The target is the outer membrane protein assembly factor BamE from Nitrobacteraceae.

Target sequence: MRVLGVVALAAALCGCAFQRAQVAQDARAQMVGMSKEQVLACMGPPANKAAEGQTEVWSYNSGDGTVVASGSASYGSFSGRSSQRFCHINVVMSGGGVAAVNYQGPTGGLITAGEQCAYAVDPCVKKQ

Starting nanobody, numbered sequentially along the chain: DVQLVESGGGLVQPGGSLRLSCAASGRTSDIPSMGWFRQAPGKEREFIGAIRLSNGYTYYALSEKGRFTISRDNSKNTLYLQMNSLRPEDTAVYYCAALDRRRDTPGGILYWGQGTLVTVSS

Backbone model:
Amino acid sequence: MRVLGVVALAAALCGCAFQRAQVAQDARAQMVGMSKEQVLACMGPPANKAAEGQTEVWSYNSGDGTVVASGSASYGSFSGRSSQRFCHINVVMSGGGVAAVNYQGPTGGLITAGEQCAYAVDPCVKKQ
Amino acid sequence: DVQLVESGGGLVQPGGSLRLSCAASGRTSDIPSMGWFRQAPGKEREFIGAIRLSNGYTYYALSEKGRFTISRDNSKNTLYLQMNSLRPEDTAVYYCAALDRRRDTPGGILYWGQGTLVTVSS
């Protein structure tokens, strides 16, 4: 029974990351076609902008500061890494509207990929 | 739908302060964020800042850092813009905006108020 309580809590925590991964995936579809003003309203100003011709890329950083230790102890020392999870988001704009939303970085685990991106894009997504 | 009504604009001297209000009414349940824009004569509409309604987190344009503050009424139906250290170049029509992320509308709908004029002049 105490074991059941621990399992239920762990499953609830995984469920939150699953939900965030779904929000991030939904954002990639739902943000297409948004105007610059709509993106500003829901995501704020980008950390960086780049432009070439009619294409603009607005870059954002997202994440909750999660650190995951991973690596192999080989001997001789090292190869271990302590990695921070995060998401770099590129909102690609063509002709003043969002054409694509791309995620980069260690955005989640194997079954929760993208979950670190949700913190930035959540207000741009209608949830169901 | 959503109706937005700005108020609080007027004439103010350089260095002065002004607080704008935006009253939201209608169907407000599906609005994740609200914000402020401005448009000076002959210029494109410029973003000032926004607030995420779920948690009150605010975003600002980098050029306005430190002079303008966005806040809201605890009832969540009124958005404020506190403007300090006003300069003549802040003269513009100020607009409140609300993003509605309806499922049926690609990209959502951005509702606008009619605007309130702020004039900064000696």

All structures and binding effects here are computed, not measured.

Following P32V, the binder is predicted to hold the target about as tightly as the starting design, which remains the current lead. Pro32 in CDR1 rests against target Pro123, whereas valine only grazes it. Target Ala41 also trades its contact with binder Ala50 for one with Leu99.

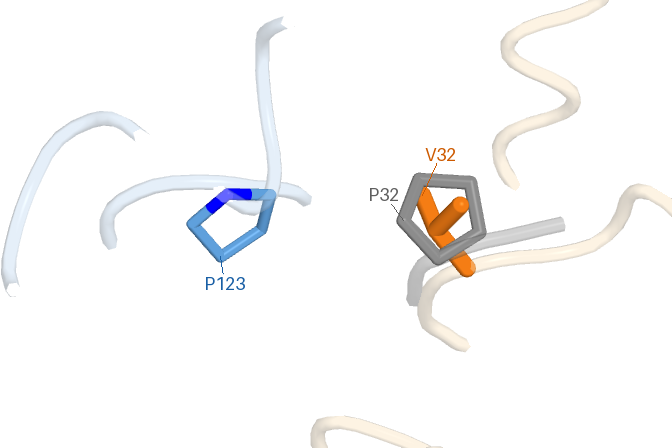
P32V beside target Pro123, with the old side chain gray, the new one orange and the target blue. Here and below, any dashes link polar atoms that lie close in one sampled model; the text counts only contacts that most of the models share.

If R101L is tested, it is expected to come out far behind the current lead. Arg101 in CDR3 hydrogen-bonds to the backbone of target Gln30 and Cys124 and lies against Cys124 and Lys126. A leucine side chain cannot make those bonds, which may be why the variant has no reliable placement on the target.

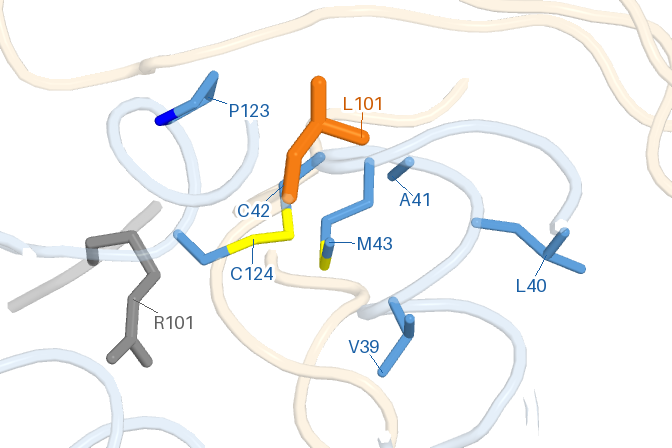
R101L laid onto the earlier pose, with target Val39 to Met43, Pro123 and Cys124.

With S33F, predicted affinity falls steeply. Ser33 in CDR1 hydrogen-bonds to the backbone of target Ala41, and the phenylalanine variant finds no convincing binding mode. The ring removes the hydroxyl and probably needs more room than exists so close to the target's main chain.

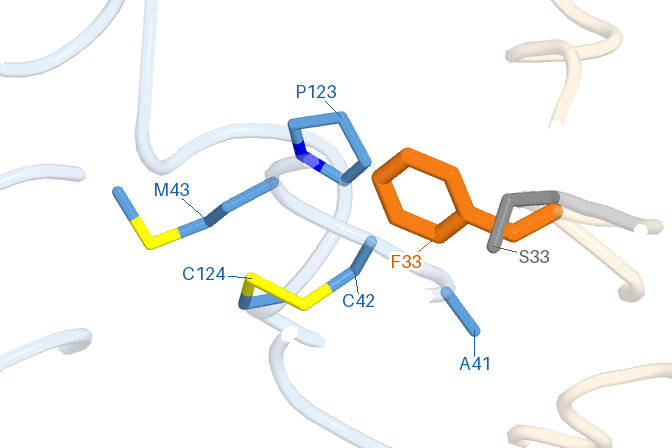
S33F laid onto the earlier pose, with target Ala41, Cys42, Met43, Pro123 and Cys124.

For the I109V variant, the computed result is a large loss relative to the current lead. Ile109 in CDR3 only brushes target Gln38, yet removing one methyl group leaves the binder's position uncertain. So faint a contact does not explain the loss.

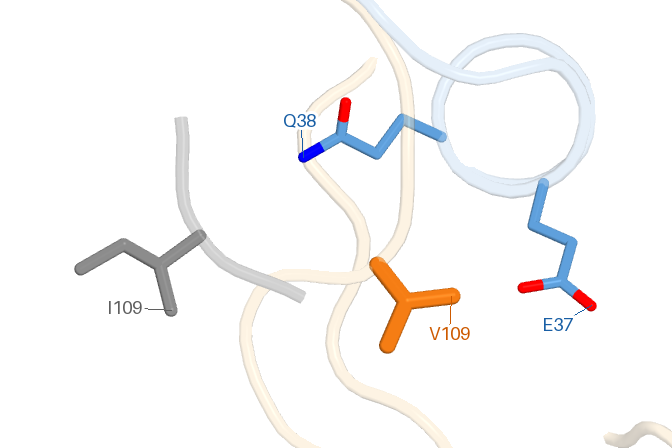
I109V laid onto the earlier pose, with target Glu37 and Gln38.

Following G107N, the binder is predicted to bind more tightly. Gly107 in CDR3 makes a backbone hydrogen bond to target Gln38, while asparagine instead lightly touches Val32, Met34, Gln38 and Lys126. Binder Arg101 gains a backbone-to-backbone bond with target Lys127, and binder Arg103 loses its packing against Lys126. The gain may reflect a resettling of the loop around the new side chain. G107N is carried forward.

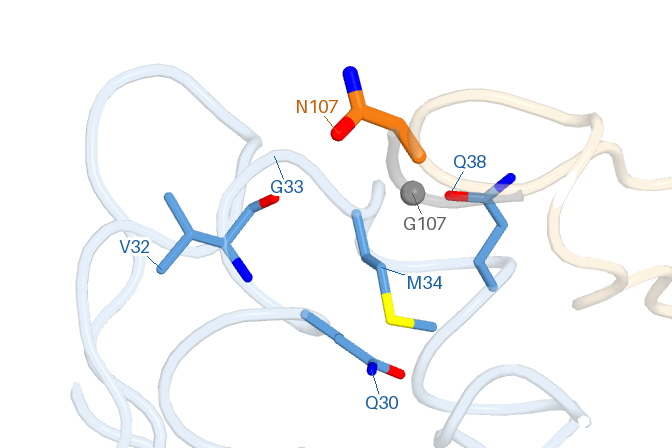
G107N with target Gln30, Val32, Gly33, Met34 and Gln38.

If G108T is tested, it is expected to finish far behind the current lead. Gly108 in CDR3 hydrogen-bonds through its backbone to target Gln38, and with threonine no dependable complex emerges. A branched side chain plausibly crowds the contact or disfavors a loop shape that glycine permits.

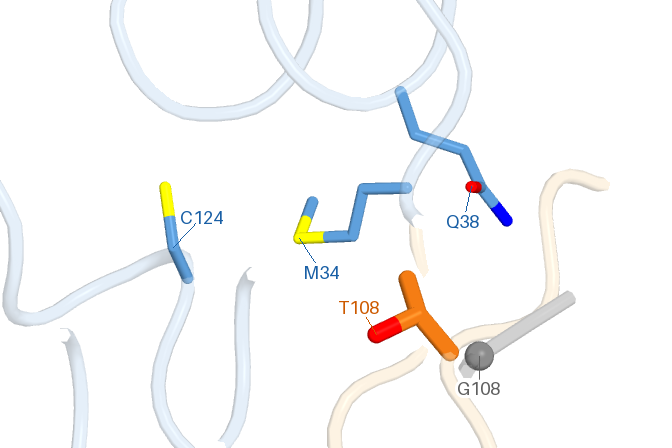
G108T with target Met34, Gln38 and Cys124.

With A50L, modelled affinity drops sharply. Ala50 in CDR2 sits against target Ala41. Leucine reaches Gly44 instead, while binder Tyr59 loses target Met43 and Gly44, and binder Arg103 loses target Gln128. The larger side chain appears to displace the neighboring tyrosine.

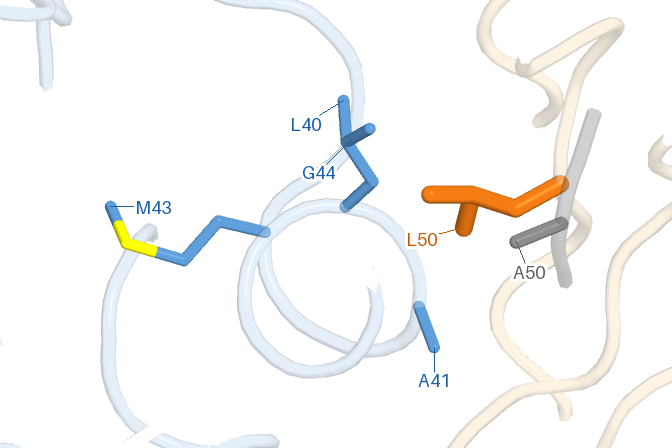
A50L with target Leu40, Ala41, Met43 and Gly44.

For P32A, the predicted result is a loss of binding relative to the current lead. Alanine barely reaches target Pro123, which the proline ring covers. Binder Arg101 loses its bond to target Gln30 and its contact with Met34, and binder Ala50 leaves target Ala41. New hydrogen bonds from binder Ser29 to target Lys127 and from binder Tyr59 to Ala41 apparently do not compensate.

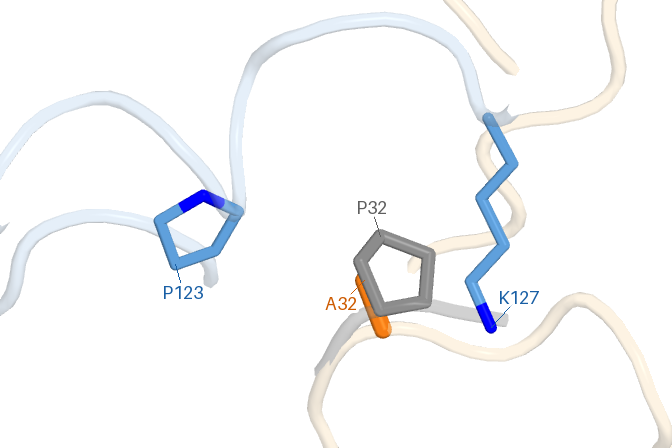
P32A with target Pro123 and Lys127.

Following D30S, the binder is expected to bind less tightly. In the current lead, Asp30 in CDR1 just reaches target Lys127. Serine makes no lasting contact, although binder Tyr59 gains a bond to the backbone of target Ala41. Lost attraction between the carboxylate and the target's lysines is a plausible cause.

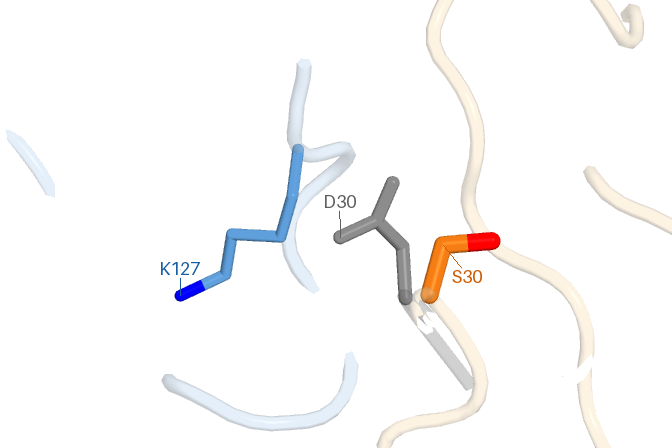
D30S with target Lys127.

If I109E is tested, it is predicted to come out ahead of the current lead. Glutamate keeps the light touch on target Gln38 and adds one on Lys126. Binder Arg101 now lies close to that like-charged lysine, and binder Gly108 loses its bond to Gln38. The acid may ease the crowding of positive charges, though no salt bridge appears. The current lead becomes G107N/I109E.

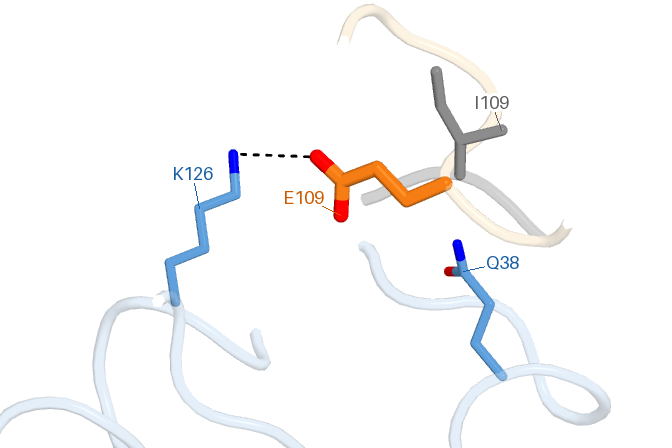
I109E with target Gln38 and Lys126.

With E109L, computed affinity falls a long way. Leucine still grazes target Gln38 but no longer reaches Lys126, and the binder shifts on the target. The loss comes even though binder Arg101 is no longer close to Lys126, which suggests that the carboxylate helps position the loop.

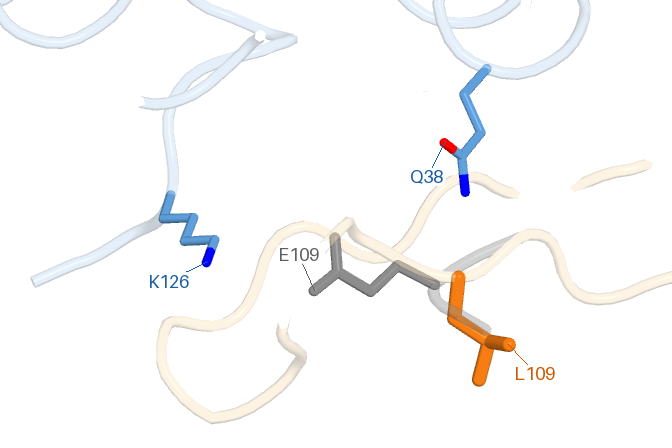
E109L with target Gln38 and Lys126.

For R101L, now made on G107N/I109E, the predicted result is a gain over the current lead. Leucine gives up arginine's hydrogen bonds to target Gln30, Cys124 and Lys127, but lies along Cys124, Val125 and Lys126 without charge repulsion. Binder Asn107 gains a bond to the backbone of target Val32 and settles against Gly33 and Met34. Asparagine seems to take over the anchoring role, which could explain the contrast with the earlier R101L trial, although neither accompanying edit is tested alone with leucine. The current lead becomes R101L/G107N/I109E.

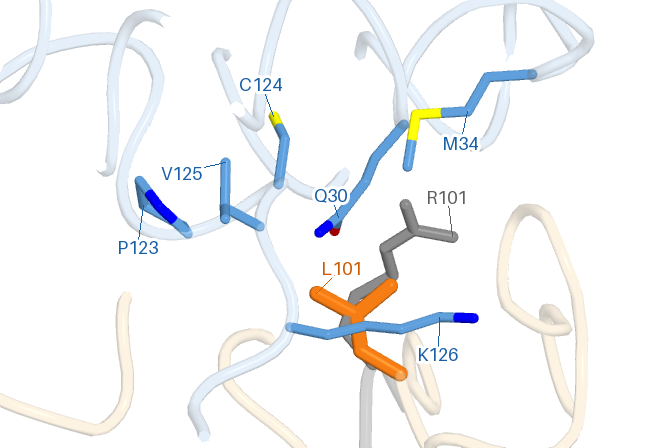
R101L with target Gln30, Met34 and Pro123 to Lys126.

Following A50I, the binder is predicted to bind less tightly. Isoleucine keeps target Ala41 and adds Gly44, but binder Tyr59 loses its bond to the target Cys42 backbone and its packing against Met43 and Gly44. Gains between binder Phe47 and target Pro45, and between binder Arg102 and target Lys126, seem too little to repay this.

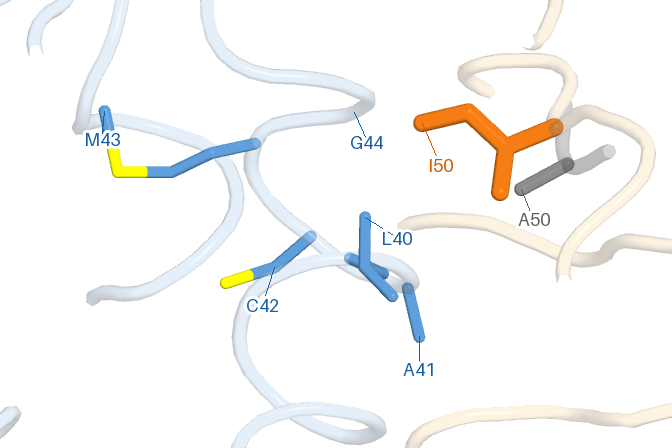
A50I with target Leu40 to Gly44.

If S33F is tested on the current lead, it is expected to trail far behind. The serine's bond to the target Ala41 backbone is removed, and again the binder cannot be placed reliably. The CDR3 edits apparently create no room for a ring here.

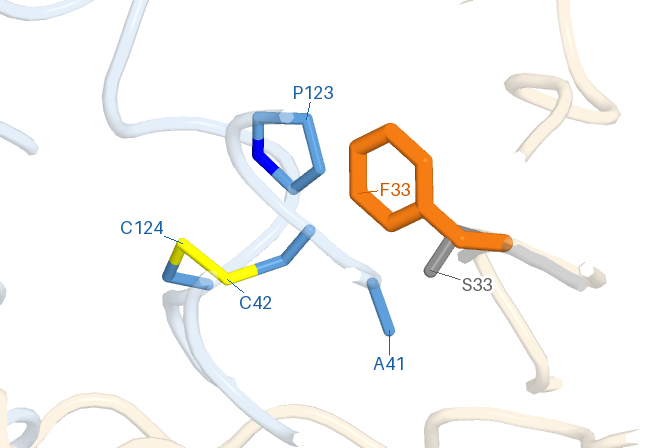
S33F laid onto the earlier pose, with target Ala41, Cys42, Pro123 and Cys124.

With N107D, predicted affinity falls heavily. Asn107 hydrogen-bonds to the backbone of target Gln30 and Val32 and rests on Gly33 and Met34, whereas aspartate merely skims Gln38 and Lys126. The two are alike in size, so the likely cause is the missing amide NH2, which can donate bonds to backbone carbonyls that a carboxylate would repel.

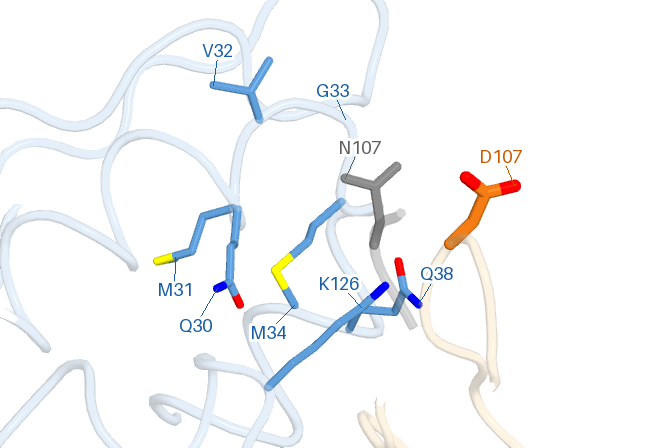
N107D with target Gln30 to Met34, Gln38 and Lys126.

For R103Q, the computed result is approximate parity with the current lead, and the edit is not kept. Arg103 in CDR3 only brushes target Lys126. Glutamine lies more fully against it and removes a positive charge, without a clear benefit.

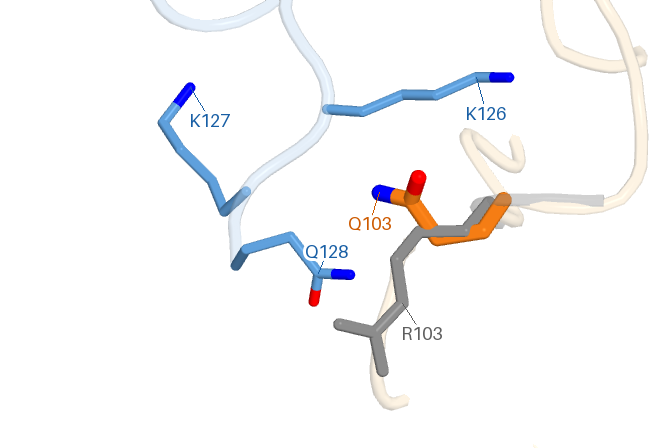
R103Q with target Lys126, Lys127 and Gln128.

Following R103Y, the binder is expected to hold the target less tightly. Tyrosine, like arginine, makes only marginal contact with target Lys126, so the contacts leave this loss unexplained.

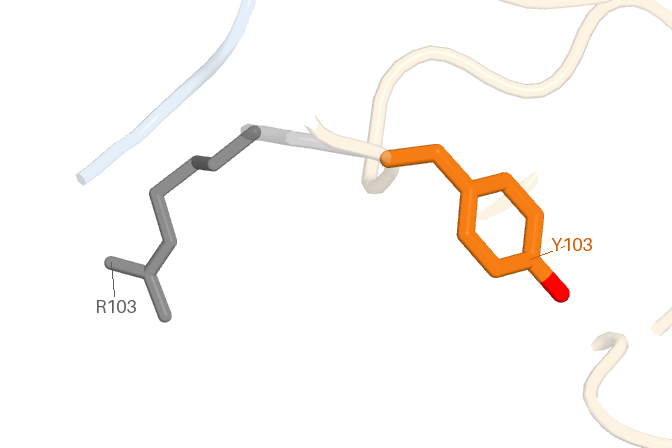
R103Y with the old binder laid onto the new pose and no target residue close enough to draw.

If A50Q is tested, it is predicted to come out behind the current lead. Glutamine exchanges target Ala41 for Gly44, and binder Tyr59 loses target Cys42, Met43 and Gly44. Binder Phe47 and Tyr59 pick up target Pro45, and binder Arg102 bonds to target Lys126. Since polar and hydrophobic replacements all dislodge Tyr59, size is the likely problem.

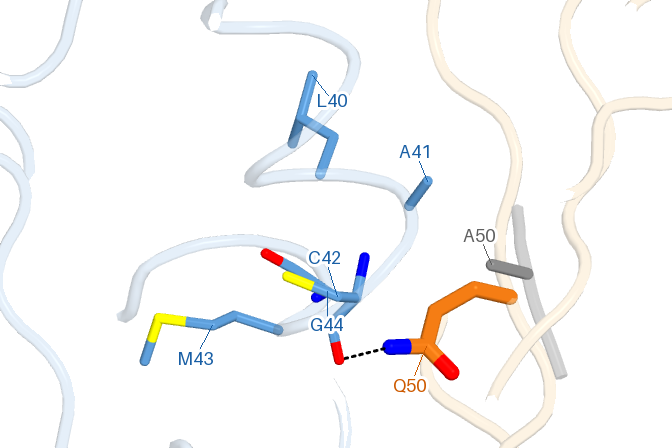
A50Q with target Leu40 to Gly44.

The best design overall is R101L/G107N/I109E, which has a confidently modelled interface and is predicted to bind far better than the start: DVQLVESGGGLVQPGGSLRLSCAASGRTSDIPSMGWFRQAPGKEREFIGAIRLSNGYTYYALSEKGRFTISRDNSKNTLYLQMNSLRPEDTAVYYCAALDLRRDTPNGELYWGQGTLVTVSS

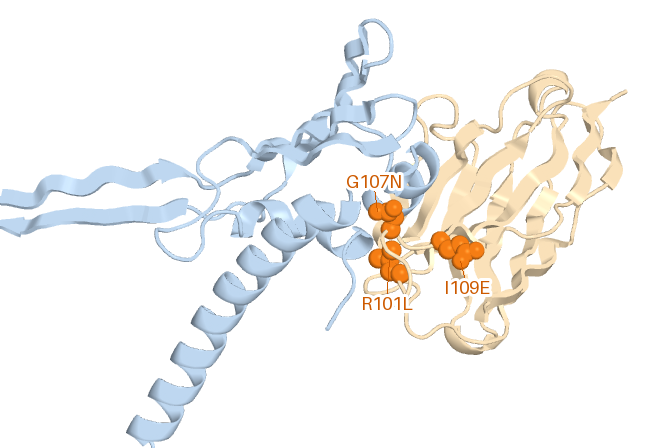
The final complex, with the target pale blue, the binder pale orange and the side chains of R101L/G107N/I109E as orange spheres.

The predictions favor a binder that pairs with this target's exposed backbone and packs closely around it. In CDR3, that means a neutral hydrogen-bond donor, Asn107, facing target Gln30 and Val32, and a hydrophobic Leu101 along target Cys124 to Lys126. An acidic Glu109 is preferred near Lys126, with Gly108 kept beside target Gln38. Leu101 is favored only alongside Asn107 and Glu109, and the starting loop does far better with arginine.

In the other loops, the predictions favor a small, polar Ser33 and a small Ala50 against target Ala41, leaving binder Tyr59 room to reach target Cys42 to Gly44. Binder Pro32 suits target Pro123, with valine tolerated in the starting design, and Asp30 is worth keeping. Binder Arg52 bonds to the backbone of target Tyr119 and Ala120, while binder Phe37, Arg45, Phe47, Leu99, Leu110 and Trp112 line the target helix from Glu37 to Cys42, though no trial varies these.

The predictions argue against bulk at binder positions 33 and 50, threonine at 108, aspartate at 107 and aliphatic residues at 109, and less strongly against alanine at 32, serine at 30 and tyrosine at 103.